# Editing an antibody Fv against a probable Fe(2+)-trafficking protein

Our target, a probable Fe(2+)-trafficking protein from Pseudomonadota: MSRTVFCRKHQQELEGLERPPFPGPAGEDVFNNISRQAWDEWTAHQTRLINEKRLNTMDKEARKYLTEQRTKFLSGDDYDKAEGYVPEKN

Our starting Fv, numbered sequentially along each chain (H: heavy, L: light; target residues take no prefix): VH: DVQLQESGPSLVKPSQTLSLTCSVTGDSSRIEFWSWIRKFPGNRLEYMGYVLLSGLTDYNPSLKSRISITRDTSKNQYYLDLNSVTTEDTATYYCANLIYDYWGQGTLVTVSA VL: DIVLTQSPATLSVTPGNSVSLSCRASQSVGKFLHWYQQKSHESPRLLIKYASELESGIPSRFRGRGRGTRFRLSINSVETEDFGMYFCQQSYNQPFTFGGGTKLEIK

The predicted pose of the binder on its target:
């Protein structure tokens, strides 16, 4: 059950996911390169972004934004913060 | 240990909205998305789209003006709405997760006047 | 859309003989090609994932091969329980697509 991956986010060997979290090459990339810890951190962060920015997840721009933030978050790049407070929408 | 059950009407009139429910039971805590797939007469399969637990969706472009996939995570239910149906939408509809190979038993929906 | 063309449309075989089914993609899908079986009045069942990986619980007489645009599913010594429809499915690009299927029937 527990498999290990070298987590791109945390730069160390950590427990990986059991299966890709969604289909296709992007889901496979997460499966191979992102720890369960990092994925769970992203999932929590995504939820905070959605709630605090009041994103409509059926909206094309919201989906594009969240996909871009996922990439940044999981690679360790600069991403939008949501430490309990989301930047106000302009 | 996950079970999927489709429910909804078996007959829909042209121009109406086809609405189906997928009820998920068992230990689905690891499952992060659910899909709808349909099989037409003549055994052609079509991937319709999926919804993530976050509410994000990805639809087959051929359907995107007519399709809506939503969820109610508190009920562990996932919904398909297909607007403006024609007789060409007659098919067996499945809810599924292709990564875990979970499928409902399928429900035949006939579109007929 | 990536078109998956399966051939032959129908394949008649006597149990005990071996068969091979073809799936061709209109553009490369890498290894993101999967094989499903569907028997009458049943839901589809995954046999092979990622071109060649046998799914847990599937008999070893099933074997997948290929990469890119050309894929094959082989069944060694076909058993009576193997008759039904076989579909390839790609997960490389949205929308994900299925092949038109090959019907495996008793000769």
């Amino acid at each position: 059950m527990s498999r290990t991956v070298f987590c791109r986010k945390h730069q160390q060997e950590l427990e990986g996911l059991e299966r890709p979290p969604f289909p296709g090459p992007a889901g496979e990339d997460v499966f191979n390169n992102i720890s369960r810890q990092a994925w769970d951190e992203w999932t929590a962060h995504q939820t905070r972004l959605i709630n605090e920015k009041r994103l409509n997840t059926m909206d094309k721009e919201a989906r594009k934004y969240l996909t871009e933030q996922r990439t940044k978050f999981l690679s360790g790049d600069d991403y939008d913060k949501a430490e309990g407070y989301v930047p106000e929408k302009n | 240990d996950v079970q999927l059950q489709e429910s909804g009407p078996s007959l829909v009139k042209p121009s109406q909205t086809l609405s189906l429910t997928c009820s998920v039971t068992g230990d689905s805590s690891r499952i992060e998305f659910w899909s709808w797939i349909r099989k037409f007469p003549g055994n052609r399969l079509e991937y319709m789209g999926y919804v993530l637990l976050s509410g994000l969706t990805d639809y087959n472009p051929s359907l995107k003006s007519r399709i809506s996939i939503t969820r109610d995570t508190s009920k562990n239910q996932y919904y398909l709405d297909l607007n403006s149906v024609t007789t060409e939408d007659t098919a067996t509809y499945y809810c599924a997760n292709l990564i875990y190979d979970y499928w409902g038993q399928g429900t035949l929906v006939t579109v007929s006047a | 859309d990536i078109v998956l063309t399966q051939s032959p449309a129908t394949l008649s075989v006597t149990p005990g003989n071996s068969v091979s089914l073809s799936c061709r993609a209109s553009q490369s899908v890498g290894k993101f090609l999967h094989w499903y079986q569907q028997k009458s009045h049943e839901s589809p069942r995954l046999l092979i994932k990622y071109a060649s990986e046998l799914e847990s619980g599937i008999p070893s007489r099933f074997r997948g091969r290929g990469r890119g645009t050309r894929f094959r599913l082989s069944i060694n010594s076909v058993e009576t329980e193997d008759f039904g429809m076989y579909f390839c499915q790609q997960s490389y690009n949205q929308p994900f697509t299925f092949g038109g299927g090959t019907k495996l029937e008793i000769k």

Nothing here was measured; every structure and outcome is a computed prediction.

## Aspartate in place of L:Ser91

A note on this first edit: predicted binding went up. The serine, in CDR-L3, had only grazed Gly24 and Pro25. The aspartate packed against Pro23 and hydrogen-bonded to the backbone of Gly24, while L:Lys31 gained a salt bridge to Glu28. A closer fit to this proline-rich loop probably helped, and the design became the running best.

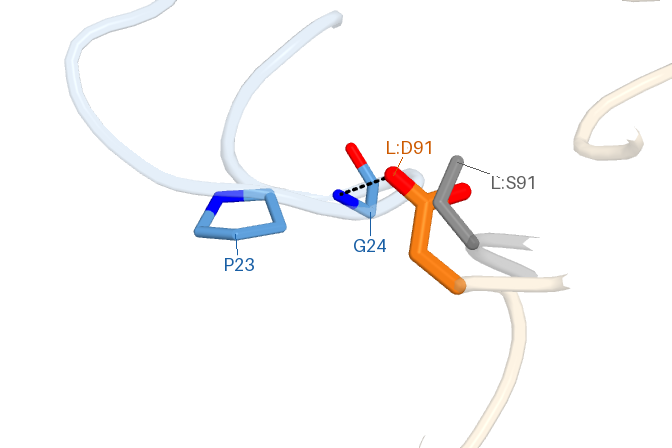
Aspartate in place of L:Ser91 beside Pro23 and Gly24, with the old side chain gray, the new one orange and target residues blue. In every panel, a dashed line is a polar contact in that particular model; the discussion ignores those that don't recur across predictions.

## Serine in place of H:Arg30, H:Leu56 and L:Tyr50

Against the target, the three serines made for a worse predicted binder. None kept a steady contact. H:Leu56, in CDR-H2, had rested on Thr57, Arg63 and Leu66; H:Arg30 had leaned on the like-charged Arg36; and L:Tyr50 had been marginal. H:Thr70 also lost Met58. Stripping away the leucine's packing was a plausible cause, though this step could not isolate it.

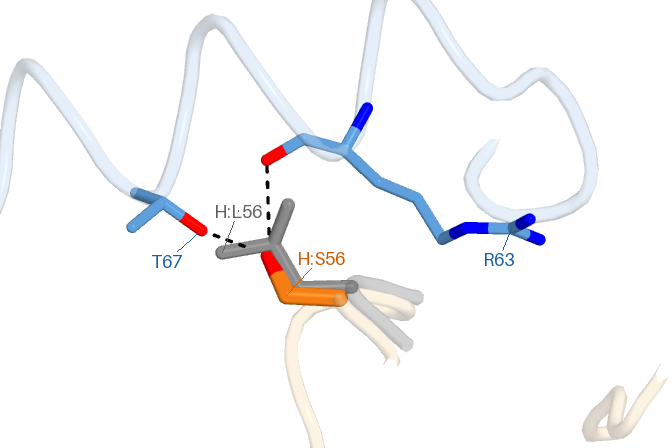
Serine in place of H:Leu56 near Arg63 and Thr67, with the old binder laid onto the new pose.

## Arginine in place of H:Ser54, lysine in place of H:Asp58, asparagine in place of L:Asp91

Carrying these edits, the binder was predicted to bind less well than the running best. The arginine reached Thr43, where serine had only skimmed nearby residues, and the lysine, like the aspartate before it, found no partner. The asparagine gave up the Gly24 hydrogen bond and firm packing on Pro23. Elsewhere, H:Ile99 lost Phe22, H:Thr70 lost Met58, and L:Glu55 lost its salt bridge to Arg19. One new contact apparently could not repay those losses.

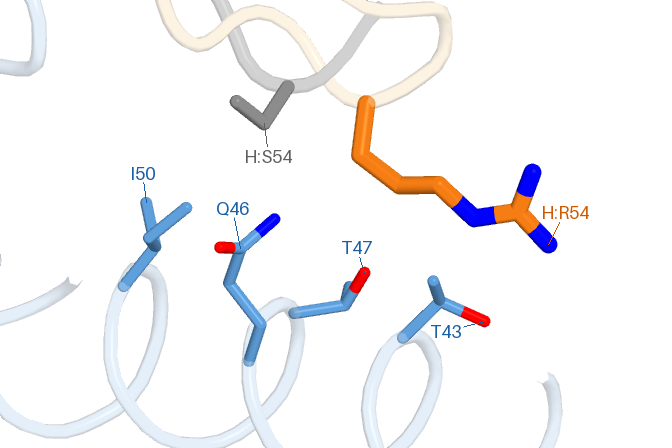
Arginine in place of H:Ser54, with Thr43, Gln46, Thr47 and Ile50.

## Methionine in place of H:Leu52, glutamate in place of H:Asp58 and L:Gln94

After these edits, the modelled binder held the target more tightly than the running best did. None of the old residues had made a steady contact, nor did the methionine here. Both glutamates, however, formed salt bridges with the helical Arg63. H:Glu58 also packed against it and H:Tyr50 added a hydrogen bond, although H:Thr70 lost Met58.

Glutamate reaches one carbon farther than aspartate, which may have brought the charge at H:58 within range. We carried all three edits forward.

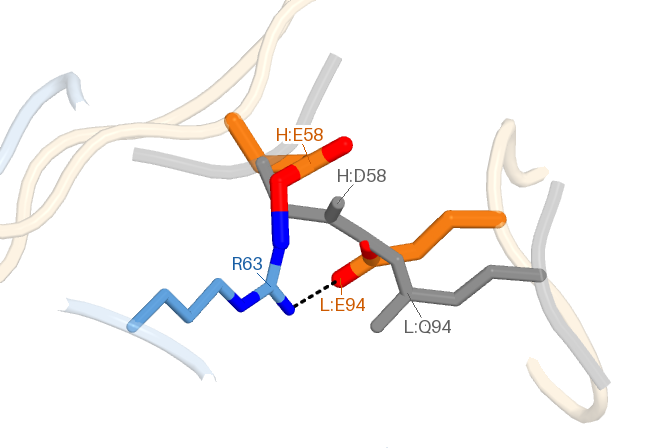
Glutamate in place of H:Asp58 and L:Gln94, with Arg63.

## Leucine in place of H:Thr57

The complex bearing this leucine was predicted to be about as tight as with the running best. The CDR-H2 threonine had brushed the target's Thr57, Met58 and Arg63, whereas leucine packed on Met58. That hydrophobic contact seemed to add little, so the threonine stayed.

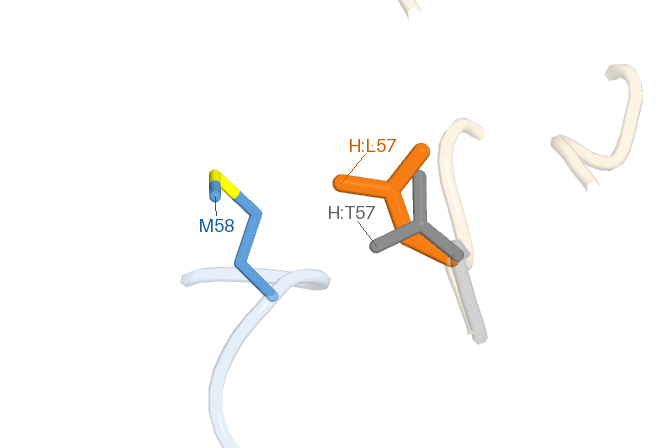
Leucine in place of H:Thr57, with Met58.

## Asparagine in place of H:Leu56, histidine in place of H:Ile99, tryptophan in place of L:Phe96

Our model estimated that this trio greatly diminished binding. It produced no reliable pose, so we could read only what had been at stake. H:Ile99, in CDR-H3, had packed on Arg19, Pro20, Phe22 and Pro23, with a backbone hydrogen bond to Arg19. L:Phe96 had also met Pro23, and H:Leu56 had covered the patch around Leu66. Adding polarity or bulk at three nonpolar contacts may have been too much.

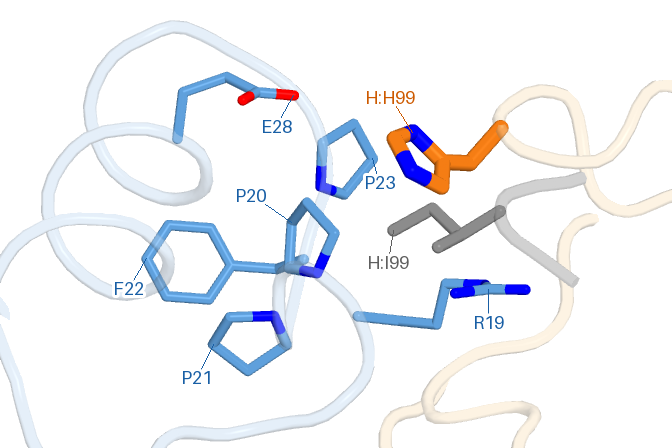
Histidine in place of H:Ile99, with Arg19 through Pro23 and Glu28.

## Asparagine in place of H:Gly55 and L:Glu94, tryptophan in place of L:Phe32

For this set, predicted binding stayed put. The tryptophan covered Gly24, Pro25 and Glu28, as phenylalanine had. The asparagines gave up the H:55 backbone hydrogen bond to Thr57 and the L:94 salt bridge to Arg63. H:Tyr50 lost its bond to Arg63, H:Leu56 lost Leu66, and H:Glu32 neared the like-charged Asp40.

In exchange, H:Phe33 gained Pro21, H:Tyr50 gained Pro23, and H:Arg30 escaped the charge of Arg36. Gains and losses may have cancelled, and we kept none of the edits.

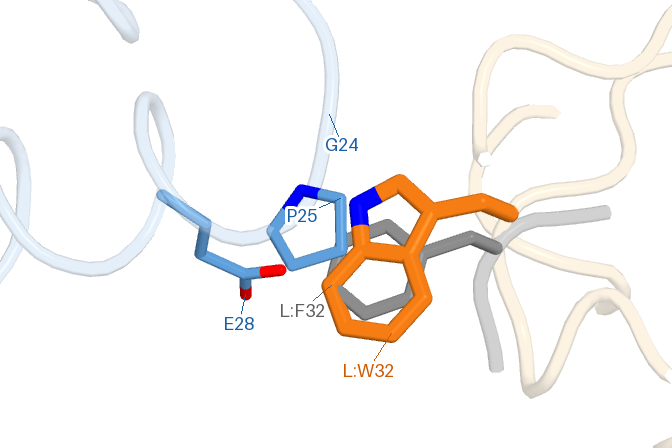
Tryptophan in place of L:Phe32, with Gly24, Pro25 and Glu28.

## Isoleucine in place of H:Leu56, threonine in place of L:Ser52, tyrosine in place of L:Phe96

Against the target, these edits made for a better predicted binder. Isoleucine kept the leucine's partners, Thr57, Arg63 and Leu66, and tyrosine still lay against Pro23. Neither residue at L:52 touched the target steadily. The contacts did not explain the gain, but this design became the running best.

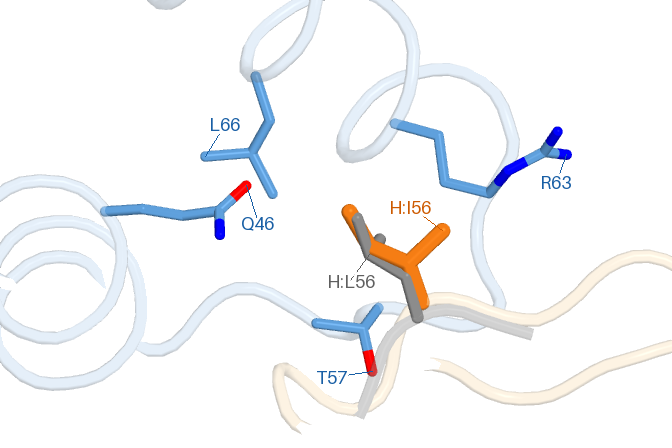
Isoleucine in place of H:Leu56, with Gln46, Thr57, Arg63 and Leu66.

## Tyrosine in place of L:Asp91

Carrying this tyrosine, the binder was impaired in predicted binding relative to the running best. By now the aspartate showed only its packing on Pro23. Tyrosine kept that and added a backbone-to-backbone hydrogen bond with Gly24, so the contacts alone did not account for the decline. Perhaps the site preferred a short, charged side chain.

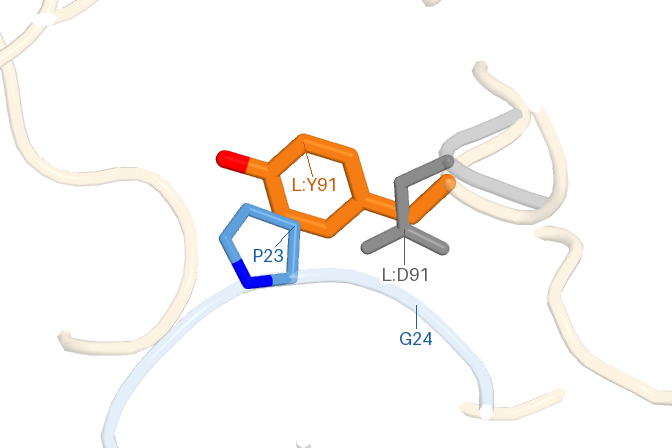
Tyrosine in place of L:Asp91, with Pro23 and Gly24.

## Arginine in place of L:Lys31

After this edit, the binder was expected to hold on about as tightly as the running best. Both residues formed a salt bridge from CDR-L1 to Glu28, suggesting that either positive group would serve. The lysine stayed.

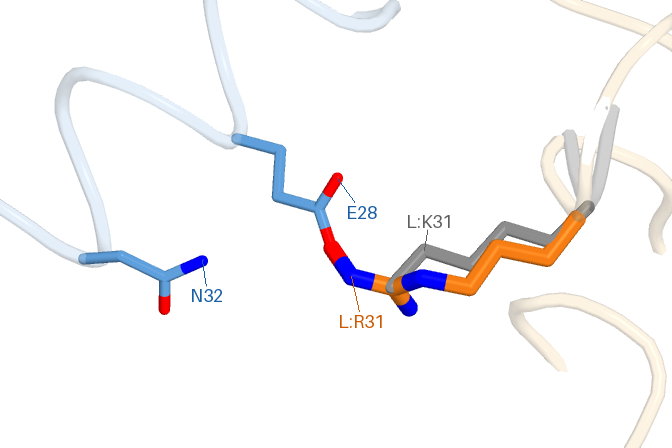
Arginine in place of L:Lys31, with Glu28 and Asn32.

## Tyrosine in place of H:Arg30, glutamine in place of H:Ile56, valine in place of H:Thr57

The modelled complex with these edits was looser than with the running best. The tyrosine lost contact with Arg36. The glutamine kept the target's Thr57 and Leu66 and hydrogen-bonded to Gln46, but no longer packed on Arg63. The valine met Met58 and made a backbone hydrogen bond to Arg63, while H:Glu32 gained Pro21. The new polar bonds may not have made up for the lost packing, particularly at H:56.

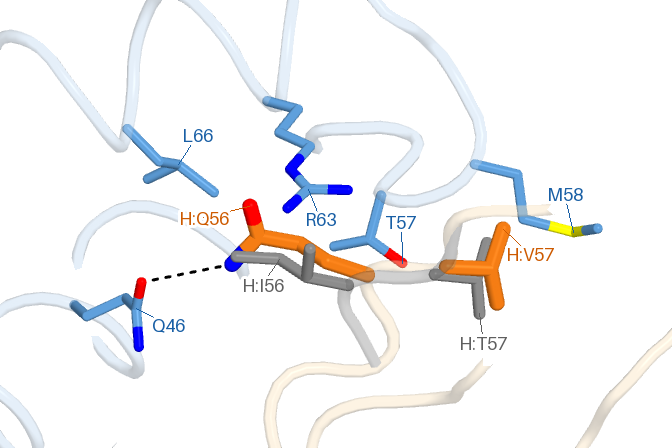
Glutamine in place of H:Ile56 and valine in place of H:Thr57, with Gln46, Thr57, Met58, Arg63 and Leu66.

## Tyrosine in place of L:Phe32

Our model estimated that this edit left binding about the same. The ring still covered Gly24, Pro25 and Glu28, and its hydroxyl offered Glu28 a hydrogen bond. Such a bond must compete with water, which may be why it brought no clear benefit. We retained phenylalanine.

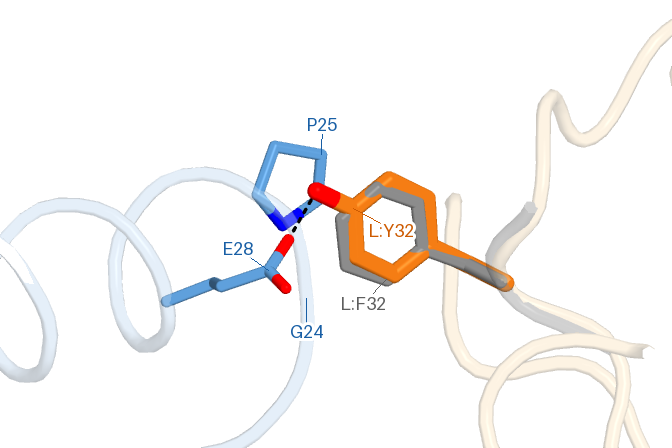
Tyrosine in place of L:Phe32, with Gly24, Pro25 and Glu28.

## Valine in place of L:Tyr50, glutamine in place of L:Glu94, tryptophan in place of L:Tyr96

With these three, predicted binding went down sharply. Position L:50 merely traded a faint contact with Pro20 for one with Glu28. L:Glu94 had by now only grazed Arg63, and glutamine made no steady contact. Tryptophan still met Pro23, but H:Glu58 lost its packing on Arg63 and H:Arg30 its packing on Arg36. The larger ring might have shifted the pose, though it was never tried alone.

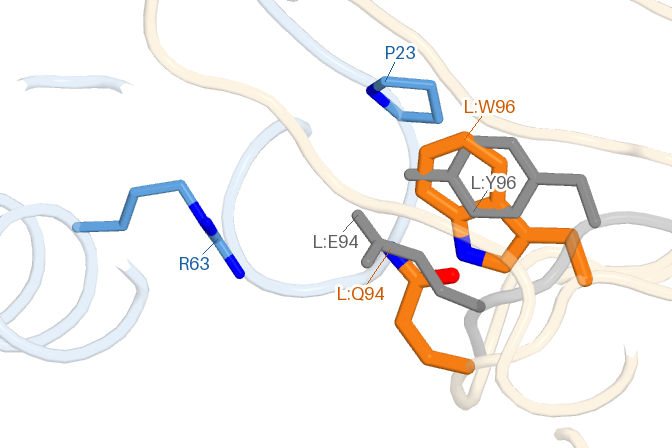
Tryptophan in place of L:Tyr96 and glutamine in place of L:Glu94, with Pro23 and Arg63.

## Methionine in place of H:Glu32, asparagine in place of H:Thr57, threonine in place of L:Asp91

Against the target, this combination made for a far worse predicted binder. H:Glu32, in CDR-H1, had both packed on and hydrogen-bonded to Trp39. Methionine kept the packing and reached Pro21, but lost the bond. The asparagine added a backbone hydrogen bond to Arg63, the threonine stayed on Pro23, and H:Arg30 lost Arg36. Removing either carboxylate, or both, could have been costly.

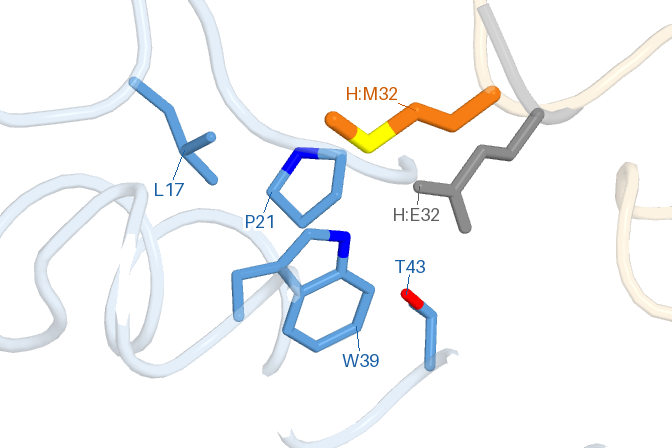
Methionine in place of H:Glu32, with Leu17, Pro21, Trp39 and Thr43.

## Leucine in place of H:Glu32, phenylalanine in place of H:Tyr100, tyrosine in place of L:Asp91

Carrying these edits, the binder fell far below the running best in predicted binding. No trustworthy pose emerged. The old residues had contacted Trp39, Arg19 and Pro23, respectively. Tyrosine at L:91 had already hurt on its own, and leucine's inability to hydrogen-bond with Trp39 may have deepened the loss.

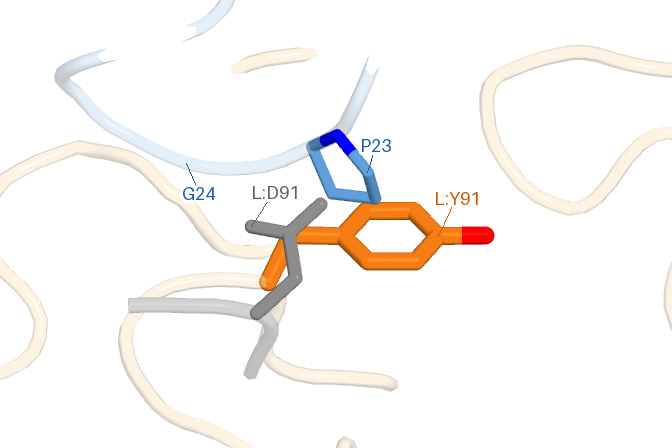
Tyrosine in place of L:Asp91, with Pro23 and Gly24.

## Tryptophan in place of H:Phe33, glutamine in place of H:Thr57, tyrosine in place of L:Phe32

After these edits, the modelled binder held on more loosely than the running best. Tryptophan kept the contacts with Phe22 and Pro23, glutamine gained Met58 and a backbone hydrogen bond to Arg63, and tyrosine again bonded to Glu28. The contacts offered no explanation. Since the tyrosine alone had been neutral, suspicion fell on the heavy-chain edits.

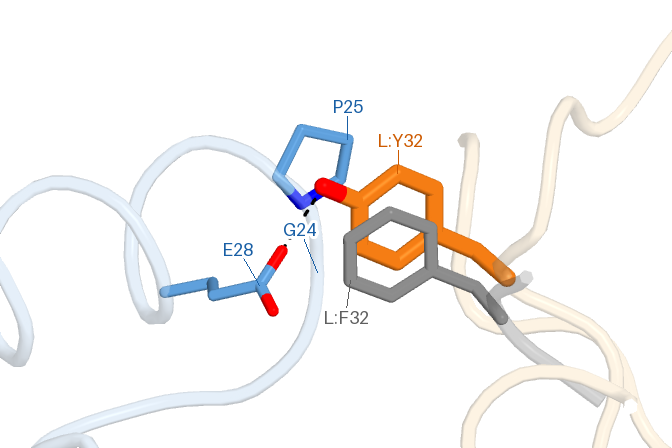
Tyrosine in place of L:Phe32, with Gly24, Pro25 and Glu28.

## What the target wants

The best design came from the step that introduced H:Ile56, and it was predicted to bind far better than the start: VH: DVQLQESGPSLVKPSQTLSLTCSVTGDSSRIEFWSWIRKFPGNRLEYMGYVMLSGITEYNPSLKSRISITRDTSKNQYYLDLNSVTTEDTATYYCANLIYDYWGQGTLVTVSA VL: DIVLTQSPATLSVTPGNSVSLSCRASQSVGKFLHWYQQKSHESPRLLIKYATELESGIPSRFRGRGRGTRFRLSINSVETEDFGMYFCQQDYNEPYTFGGGTKLEIK

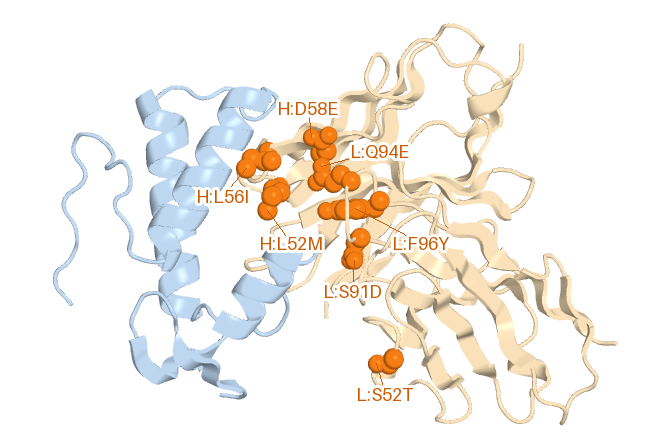
The whole final complex, with the target pale blue, the binder pale orange and side chains that differ from the start as orange spheres.

The predictions favored nonpolar cover for the target's stretch from Arg19 to Pro25, supplied by H:Ile99 and the rings of H:Phe33, H:Tyr100, L:Phe32, L:Tyr92 and L:Tyr96. H:Met52 also met Phe22 in the final model. At L:91, beside Pro23, they favored aspartate over serine or tyrosine.

Around that core, the favored design placed a branched hydrophobic residue at H:56 against Thr57, Arg63 and Leu66, and a hydrogen-bonding glutamate at H:32 against Trp39. It paired opposite charges too: H:Glu58 with Arg63, L:Glu55 with Arg19, and lysine at L:31 with Glu28, where arginine did as well.

The predictions argued against replacing L:Asp91. They also disfavored polar residues at H:56, nonpolar ones at H:32, and tryptophan at L:96 or H:33, although these were tried only alongside other edits. Extra contacts with Met58 or Glu28 brought no predicted gain by themselves.